The target is an IS5 family transposase from Halobacteria, or possibly one domain of it. The binding site is largely acidic, running through the helices and loops from position 57 to 77 and taking in part of the N-terminal helix.

Target: MASLRRLAWMCRNLAKQHVDDPDVPAAPDGADGYAQWTQIALILFRVELEKSLRETEDYLNEMPGVLAVFDLDEAPHYSSFCRWENEYRMRELRRLLRA

Starting antibody Fv: VH: QVQLQESGPGLVAPSQSLSITCTVSGFSLTRYLVNWVRQPPGKGLEWLGMISRRGNTYYNSALKSRLSISKDNSKSQVFLKMNSLHTDDTARYYCARATFRGINYWGQGTTLTVSS VL: DIVLTQSPASLSASVGETVTITCRASGNIYLQLAWYQQKQGKSPQLLVYSASKLADGVPSRFSGSGSGTQYSLKINSLQPEDFGSYYCQHLNEYPLTFGGGTKLEIK

Computed backbone of the complex, before any changes:
Amino acid sequence: MASLRRLAWMCRNLAKQHVDDPDVPAAPDGADGYAQWTQIALILFRVELEKSLRETEDYLNEMPGVLAVFDLDEAPHYSSFCRWENEYRMRELRRLLRA
Amino acid sequence: QVQLQESGPGLVAPSQSLSITCTVSGFSLTRYLVNWVRQPPGKGLEWLGMISRRGNTYYNSALKSRLSISKDNSKSQVFLKMNSLHTDDTARYYCARATFRGINYWGQGTTLTVSS
Amino acid sequence: DIVLTQSPASLSASVGETVTITCRASGNIYLQLAWYQQKQGKSPQLLVYSASKLADGVPSRFSGSGSGTQYSLKINSLQPEDFGSYYCQHLNEYPLTFGGGTKLEIK
């Protein structure tokens, strides 16, 4: 829990530093979409955890305190992770974790 | 305008079951969490459980064997069911909309009295 | 389960006074604490979230603070409408338990 929370904060901060609009709410207008910083933060979180898309969804849903670090109250469906990881330049995102 | 309204039986005998319906308006159950909270007369708030946007449920540890929360998104209704009622289940029951910040919209609550 | 212990259980104060209510958690809740106000005969209302952030429309005379297991709600310059009951709730892990409450009465 404590180490996962620390990781979540790191991922949030890295994502917000990476985007042009870091102050956009995590899930504007409810559940239909996620801000770019939120998508990136969750991708970084999954990559660093080294867990499957389904495992990451399940872990986040059992930990509301960690979800709250991303300004969320429910994890995205694992298919959202799949879509996002196909849309982003993953080499660039992984570099953020090494800095 | 966000509204939640609880509707329940009012008076129930011990060992019977409770069913309370929460009807919501001004928001979609696919976009927000709903919590159930009760308050015995003259006492504090007790969290009963919640249902997530996608239908995942979480329950008060002491009561989970007797509780069931479900919803019908198309009817804008959330349901609380509690079995094997005791007199100390007498309380005002609230449904309430929540986010990761906490519970920010509450129904008026409905009173349940469990008495012979 | 995390247990929240509020103190005092009741408090009498006069209009214009400053009061502080405390909430102690049985384990670290990492600032995931909300405060609620309940006026007599009414539903509760959110005052503070994330330990220190005011909900929309809440007057600045309310403030929350704390970390780890120790949290406080401070009400500066009490007004007549501030009398009622106050509850803390943690949102760190399930179940999302409430504290036992603090009743604030007019002296």
């Amino acid at each position: 829990m404590a180490s996962l929370r620390r990781l979540a904060w790191m991922c949030r901060n890295l994502a917000k530093q990476h985007v042009d609009d870091p102050d956009v709410p995590a899930a504007p207008d409810g559940a239909d979409g996620y801000a770019q910083w939120t998508q990136i933060a969750l991708i970084l979180f999954r990559v660093e955890l080294e867990k499957s898309l389904r495992e990451t969804e399940d872990y986040l849903n059992e930990m509301p305190g960690v979800l709250a670090v991303f300004d969320l109250d429910e994890a995205p469906h694992y298919s959202s992770f799949c879509r996002w990881e196909n849309e982003y330049r993953m080499r660039e995102l992984r570099r953020l974790l090494r800095a | 305008q966000v509204q939640l309204q609880e509707s329940g039986p009012g008076l129930v005998a011990p060992s019977q079951s409770l069913s309370i319906t929460c009807t919501v308006s001004g928001f979609s159950l696919t976009r927000y969490l709903v919590n159930w909270v009760r308050q015995p007369p003259g006492k504090g708030l007790e969290w009963l459980g919640m249902i997530s946007r996608r239908g995942n449920t979480y329950y008060n540890s002491a009561l989970k064997s007797r509780l069931s929360i479900s919803k019908d998104n198309s009817k804008s209704q959330v349901f609380l069911k509690m079995n094997s009622l005791h007199t100390d289940d007498t309380a005002r029951y609230y449904c309430a909309r929540a986010t990761f910040r906490g519970i920010n919209y509450w129904g008026q609550g409905t009173t349940l009295t469990v008495s012979s | 389960d995390i247990v929240l212990t509020q103190s005092p259980a009741s408090l009498s104060a006069s209009v214009g006074e400053t009061v502080t209510i405390t909430c102690r958690a049985s384990g670290n809740i990492y600032l995931q604490l909300a405060w609620y106000q309940q006026k007599q005969g009414k539903s509760p209302q959110l005052l503070v979230y994330s330990a220190s952030k005011l909900a929309d429309g809440v007057p600045s005379r309310f403030s929350g603070s704390g970390s780890g297991t120790q949290y406080s709600l401070k009400i500066n310059s009490l007004q007549p409408e501030d009398f009622g009951s106050y509850y803390c709730q943690h949102l760190n892990e399930y179940p999302l338990t409430f504290g036992g409450g603090t009743k604030l009465e007019i002296k």

Binder residues carry H: for the heavy chain or L: for the light, numbered sequentially along each chain; target residues have no prefix. All structures, and every verdict on binding, come from computation rather than measurement.

## Mutant 1

The replacements are F to Y at position H:100 and N to D at position L:92. In CDR-H3, H:F100 rests against A68, D71, L72 and D73; in CDR-L3, L:N92 hydrogen-bonds to R5 and the G65 backbone.

The pair is predicted to strengthen binding and is carried forward. Tyrosine covers the same patch, though without the backbone hydrogen bond to D73, while aspartate forms a salt bridge with R5. Either could explain the gain.

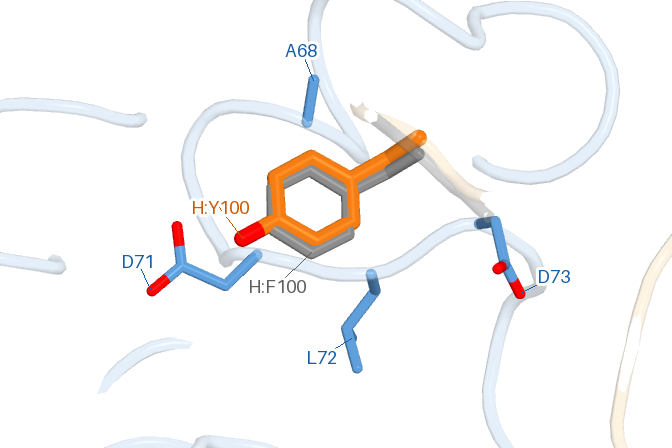
F to Y at H:100 beside A68, D71, L72 and D73, with the old side chain gray, the new orange and the target blue. The close-ups each come from a single predicted structure, whose polar contacts are dashed; the description keeps to bonds found in a majority of the models.

## Mutant 2

This mutant combines N to G at position H:56, where the CDR-H2 asparagine hydrogen-bonds to E74, with D to N at position L:92, where aspartate pairs with R5.

Predicted affinity decreases. Glycine makes no lasting contact, and the R5 salt bridge reverts to a hydrogen bond. The two effects cannot be separated.

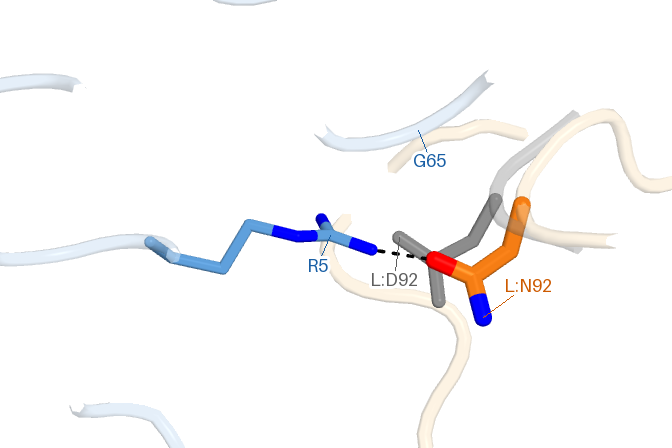
D to N at L:92, with R5 and G65.

## Mutant 3

N to R at position H:56 replaces only the asparagine bonded to E74.

The modelled interaction gets stronger, making this the best design so far. Arginine forms a salt bridge with D58 and lies against N61, while H:Y58 gains contact with E62. A long, positive side chain probably suits this acidic helix.

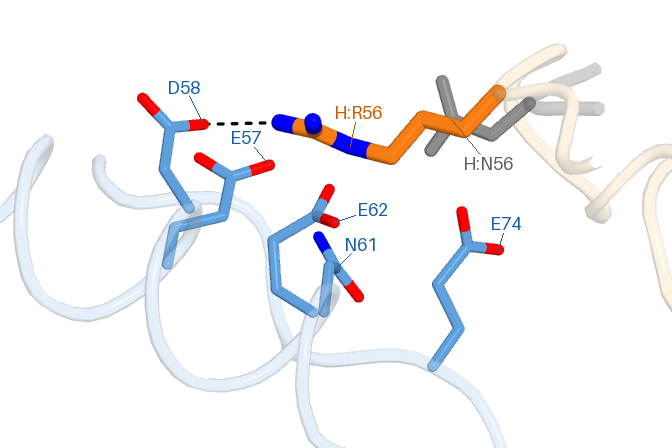
N to R at H:56, near D58, N61, E62 and E74.

## Mutant 4

R to Q at position H:31 accompanies R to L at position H:54. In CDR-H1, H:R31 only grazes D29, G30 and A31. In CDR-H2, H:R54 pairs with E57, hydrogen-bonds to E74 and A75, and lies along P76 and H77.

The calculation strongly disfavors this mutant and finds no reliable binding arrangement. Leucine cannot reproduce arginine's polar contacts, making H:54 the likelier cause.

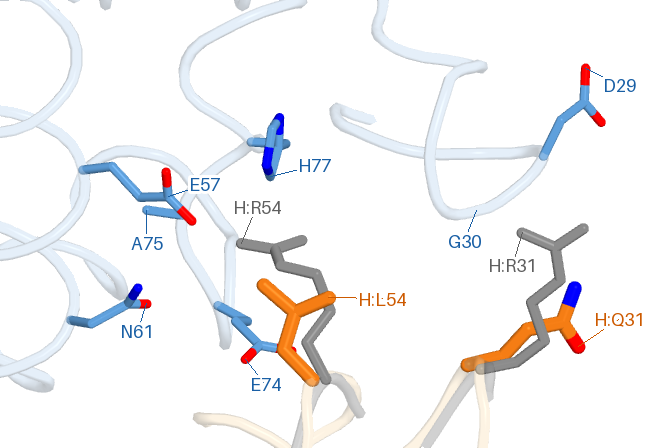
R to L at H:54 and R to Q at H:31, overlaid on the earlier pose near G30, E57, E74 and H77.

## Mutant 5

Two CDR-H2 residues change: R to N at position H:53 and R to N at position H:56. The first arginine forms salt bridges with D73 and E74, the second with D58.

Predicted affinity falls sharply, and the complex cannot be placed with confidence. Removing two positive charges facing an acidic surface may be too much at once.

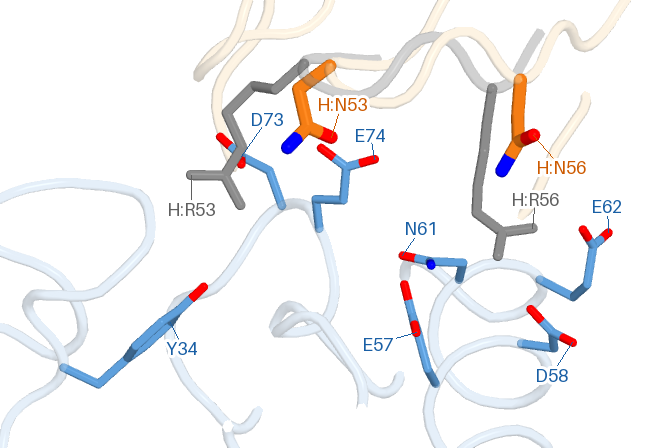
R to N at H:53 and H:56, overlaid on the earlier pose near D58, D73 and E74.

## Mutant 6

Y to K at position H:100 replaces the ring covering A68, D71, L72 and D73.

This is expected to reduce affinity. Lysine gains a salt bridge with D71 but loses A68, suggesting that broad ring packing matters more here than complementary charge.

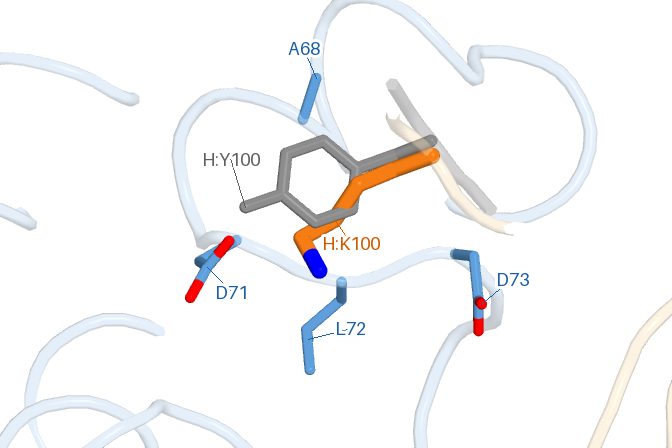
Y to K at H:100, with A68, D71, L72 and D73.

## Mutant 7

The replacements are R to Y at position H:54 and R to K at position H:56. The former arginine links E57 to the E74–H77 loop; the latter touches D58 and N61.

The modelled interaction gets weaker. Lysine still pairs with D58, but tyrosine touches only E74, and H:R53 loses its salt bridge with D73. The lost H:R54 network is the likelier cause.

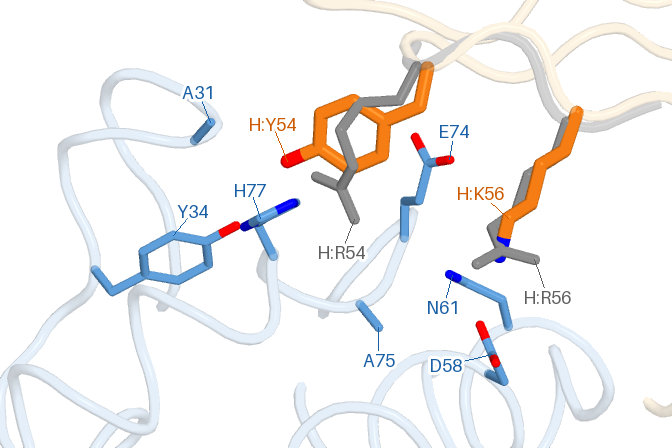
R to Y at H:54 and R to K at H:56, near D58, N61, E74 and H77.

## Mutant 8

R to Y at position H:56 is paired with Y to Q at position H:100. The arginine engages D58 and N61, and the tyrosine covers A68 and D71–D73.

The pair is predicted to weaken binding greatly, leaving no trustworthy model of the complex. Losing a charge and a ring on separate patches plausibly explains this, though their shares are unknown.

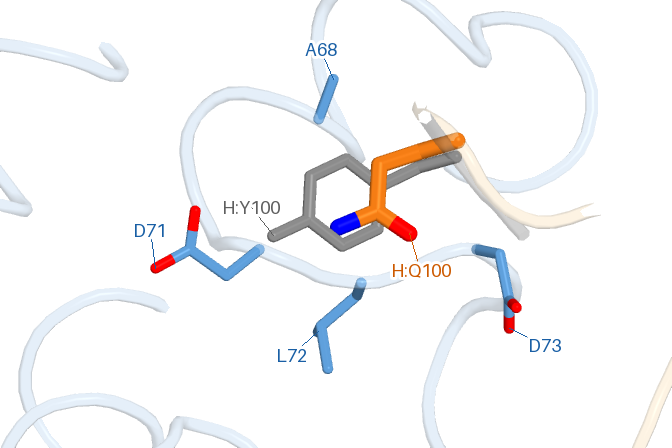
Y to Q at H:100, with A68, D71, L72 and D73.

## Mutant 9

Here the replacements are Q to K at position L:32 and D to Q at position L:92. In CDR-L1, L:Q32 just brushes G65 and A68, while L:D92 binds R5 and G65.

Predicted affinity drops steeply, and the binder's placement becomes uncertain. Adding a positive charge while removing a negative one may be unfavorable near R5.

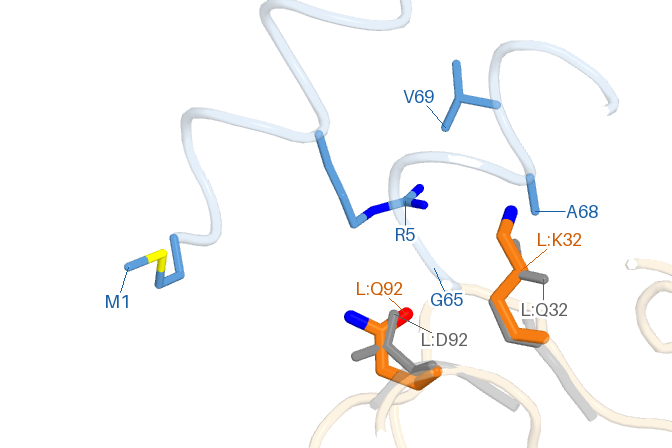
D to Q at L:92 and Q to K at L:32, near R5, G65 and A68.

## Mutant 10

R to F at position H:54 comes with Y to K at position H:100. The original residues contact E57 and E74–H77, and A68 and D71–D73, respectively.

The calculation heavily disfavors the pair and yields no dependable pose. The lysine alone cost less in mutant 6, so phenylalanine, with neither charge nor side-chain hydrogen bonds, probably adds to the damage.

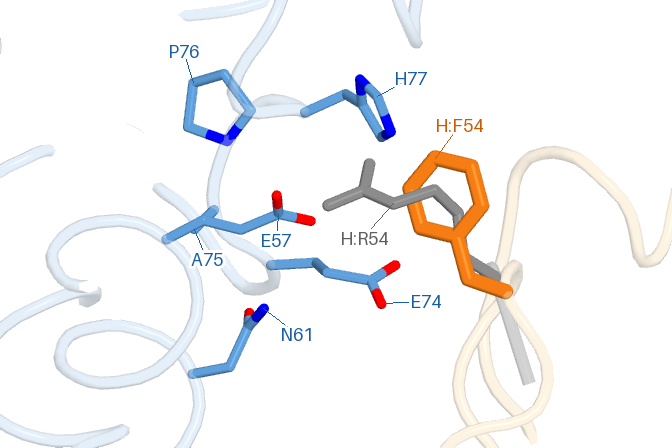
R to F at H:54, overlaid on the earlier pose near E57, E74, P76 and H77.

## Mutant 11

R to K at position H:56 shortens the side chain that meets D58 and N61.

Predicted affinity is essentially unchanged, and arginine stays. Lysine pairs with E62 instead, which H:Y58 no longer touches. Either positive residue seems able to find an acidic partner, which further implicates H:54 in mutant 7.

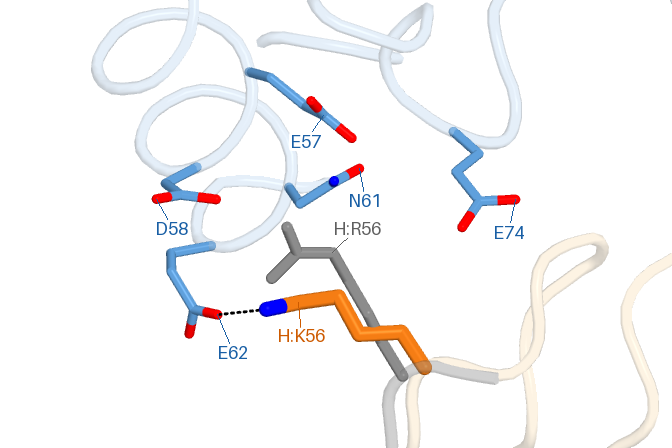
R to K at H:56, near D58, N61 and E62.

## Mutant 12

This mutant joins S to Q at position H:52 with D to Q at position L:92. The CDR-H2 serine hydrogen-bonds to E74; the aspartate binds R5 and G65.

The modelled interaction holds about steady, and neither replacement is kept. H:Q52 rests against E74, which gains a salt bridge with H:R54. L:Q92 loses R5 but keeps the backbone bond to G65. Its tolerance here casts suspicion on L:K32 in mutant 9.

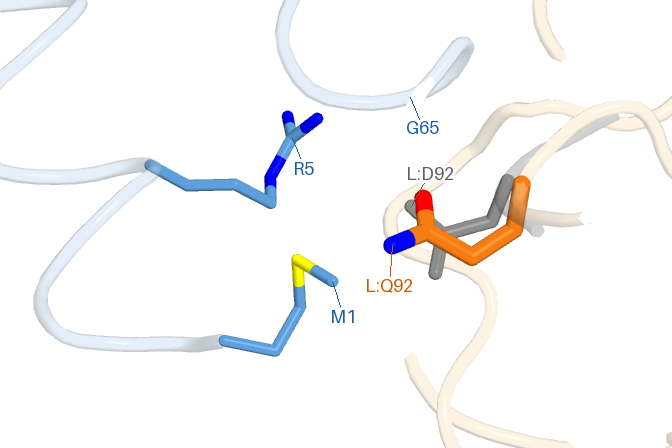
D to Q at L:92, with M1, R5 and G65.

## Mutant 13

D to T at position L:92 changes only the aspartate contacting R5 and G65.

Binding is predicted to stay much the same, so aspartate remains. The G65 backbone bond survives, and L:Q32 now hydrogen-bonds to R5. The salt bridge appears dispensable, perhaps because a neighbor can compensate.

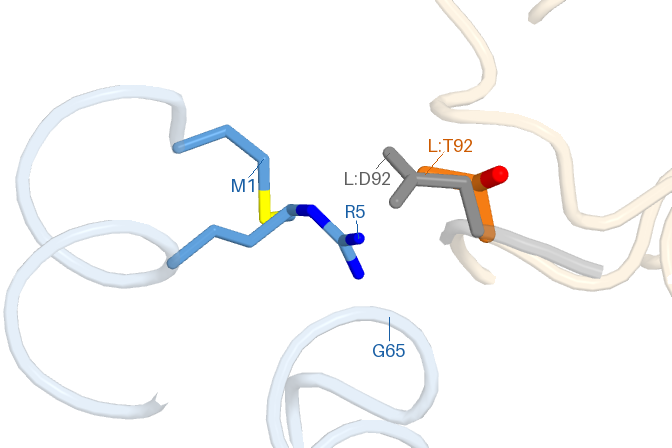
D to T at L:92, with M1, R5 and G65.

## Mutant 14

Y to A at position H:100 trims the side chain over A68 and D71–D73 to a methyl group.

This is expected to reduce affinity substantially. The binder adopts a different pose, with alanine only skimming N61, P64, L67 and D73. The ring probably helps seat the whole antibody.

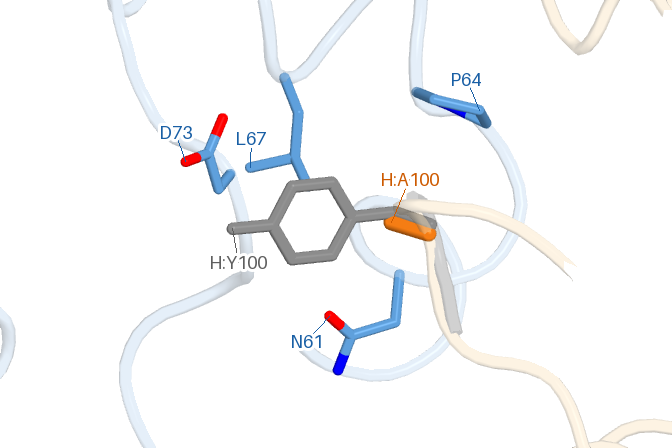
Y to A at H:100, with the old binder overlaid on the new pose near N61, P64, L67 and D73.

## Mutant 15

R to G at position H:53 is combined with E to R at position L:93. The arginine forms salt bridges with D73 and E74; the CDR-L3 glutamate lightly touches P64.

The pair is expected to enhance affinity and becomes the best design so far. Glycine keeps a backbone hydrogen bond to E74, and H:Y100 gains one to D73. Yet two salt bridges disappear and L:R93 sits near the like-charged R5, so the contacts do not readily explain the gain. Neither replacement can be credited alone.

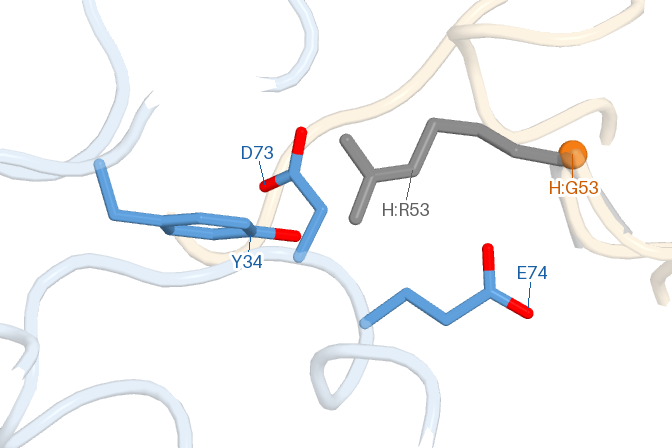
R to G at H:53, with Y34, D73 and E74.

## Mutant 16

Q to T at position L:32 alters a residue in slight contact with G65 and A68.

The calculation shows no clear preference, and glutamine is retained. Threonine only brushes G65, so this peripheral position probably tolerates either neutral side chain.

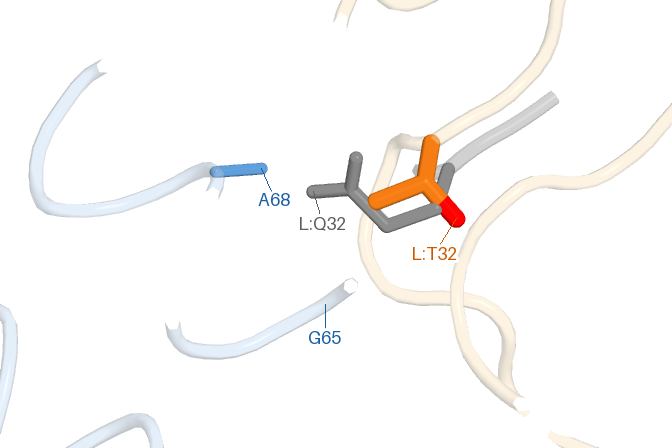
Q to T at L:32, with G65 and A68.

## What the predictions favor

The best design overall is mutant 15, carrying H:G53, H:R56, H:Y100, L:D92 and L:R93. Its interface is confidently modelled, and it is predicted to bind far more strongly than the starting antibody.

Final design: VH: QVQLQESGPGLVAPSQSLSITCTVSGFSLTRYLVNWVRQPPGKGLEWLGMISGRGRTYYNSALKSRLSISKDNSKSQVFLKMNSLHTDDTARYYCARATYRGINYWGQGTTLTVSS VL: DIVLTQSPASLSASVGETVTITCRASGNIYLQLAWYQQKQGKSPQLLVYSASKLADGVPSRFSGSGSGTQYSLKINSLQPEDFGSYYCQHLDRYPLTFGGGTKLEIK

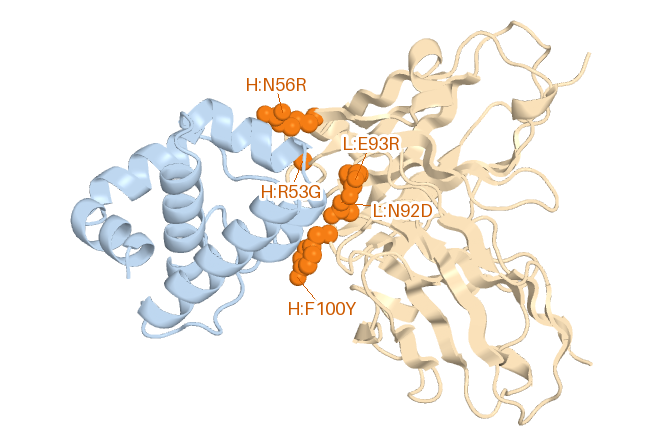
The final complex, with the target pale blue, the binder pale orange and changed side chains as orange spheres.

The predictions favor an aromatic ring at H:100 over A68, D71 and L72, arginine at H:54 linking E57 to the E74–H77 loop, and arginine or lysine at H:56 facing the acidic helix. At L:92, several polar side chains serve, all preserving the backbone bond to G65. H:53 can be glycine, at least alongside L:R93, so not every salt bridge is needed.

The calculations argue against lysine or alanine at H:100 and against stripping positive charge from both H:53 and H:56. Hydrophobic or aromatic residues at H:54 and lysine at L:32 also look best avoided, although these were tested only alongside other replacements.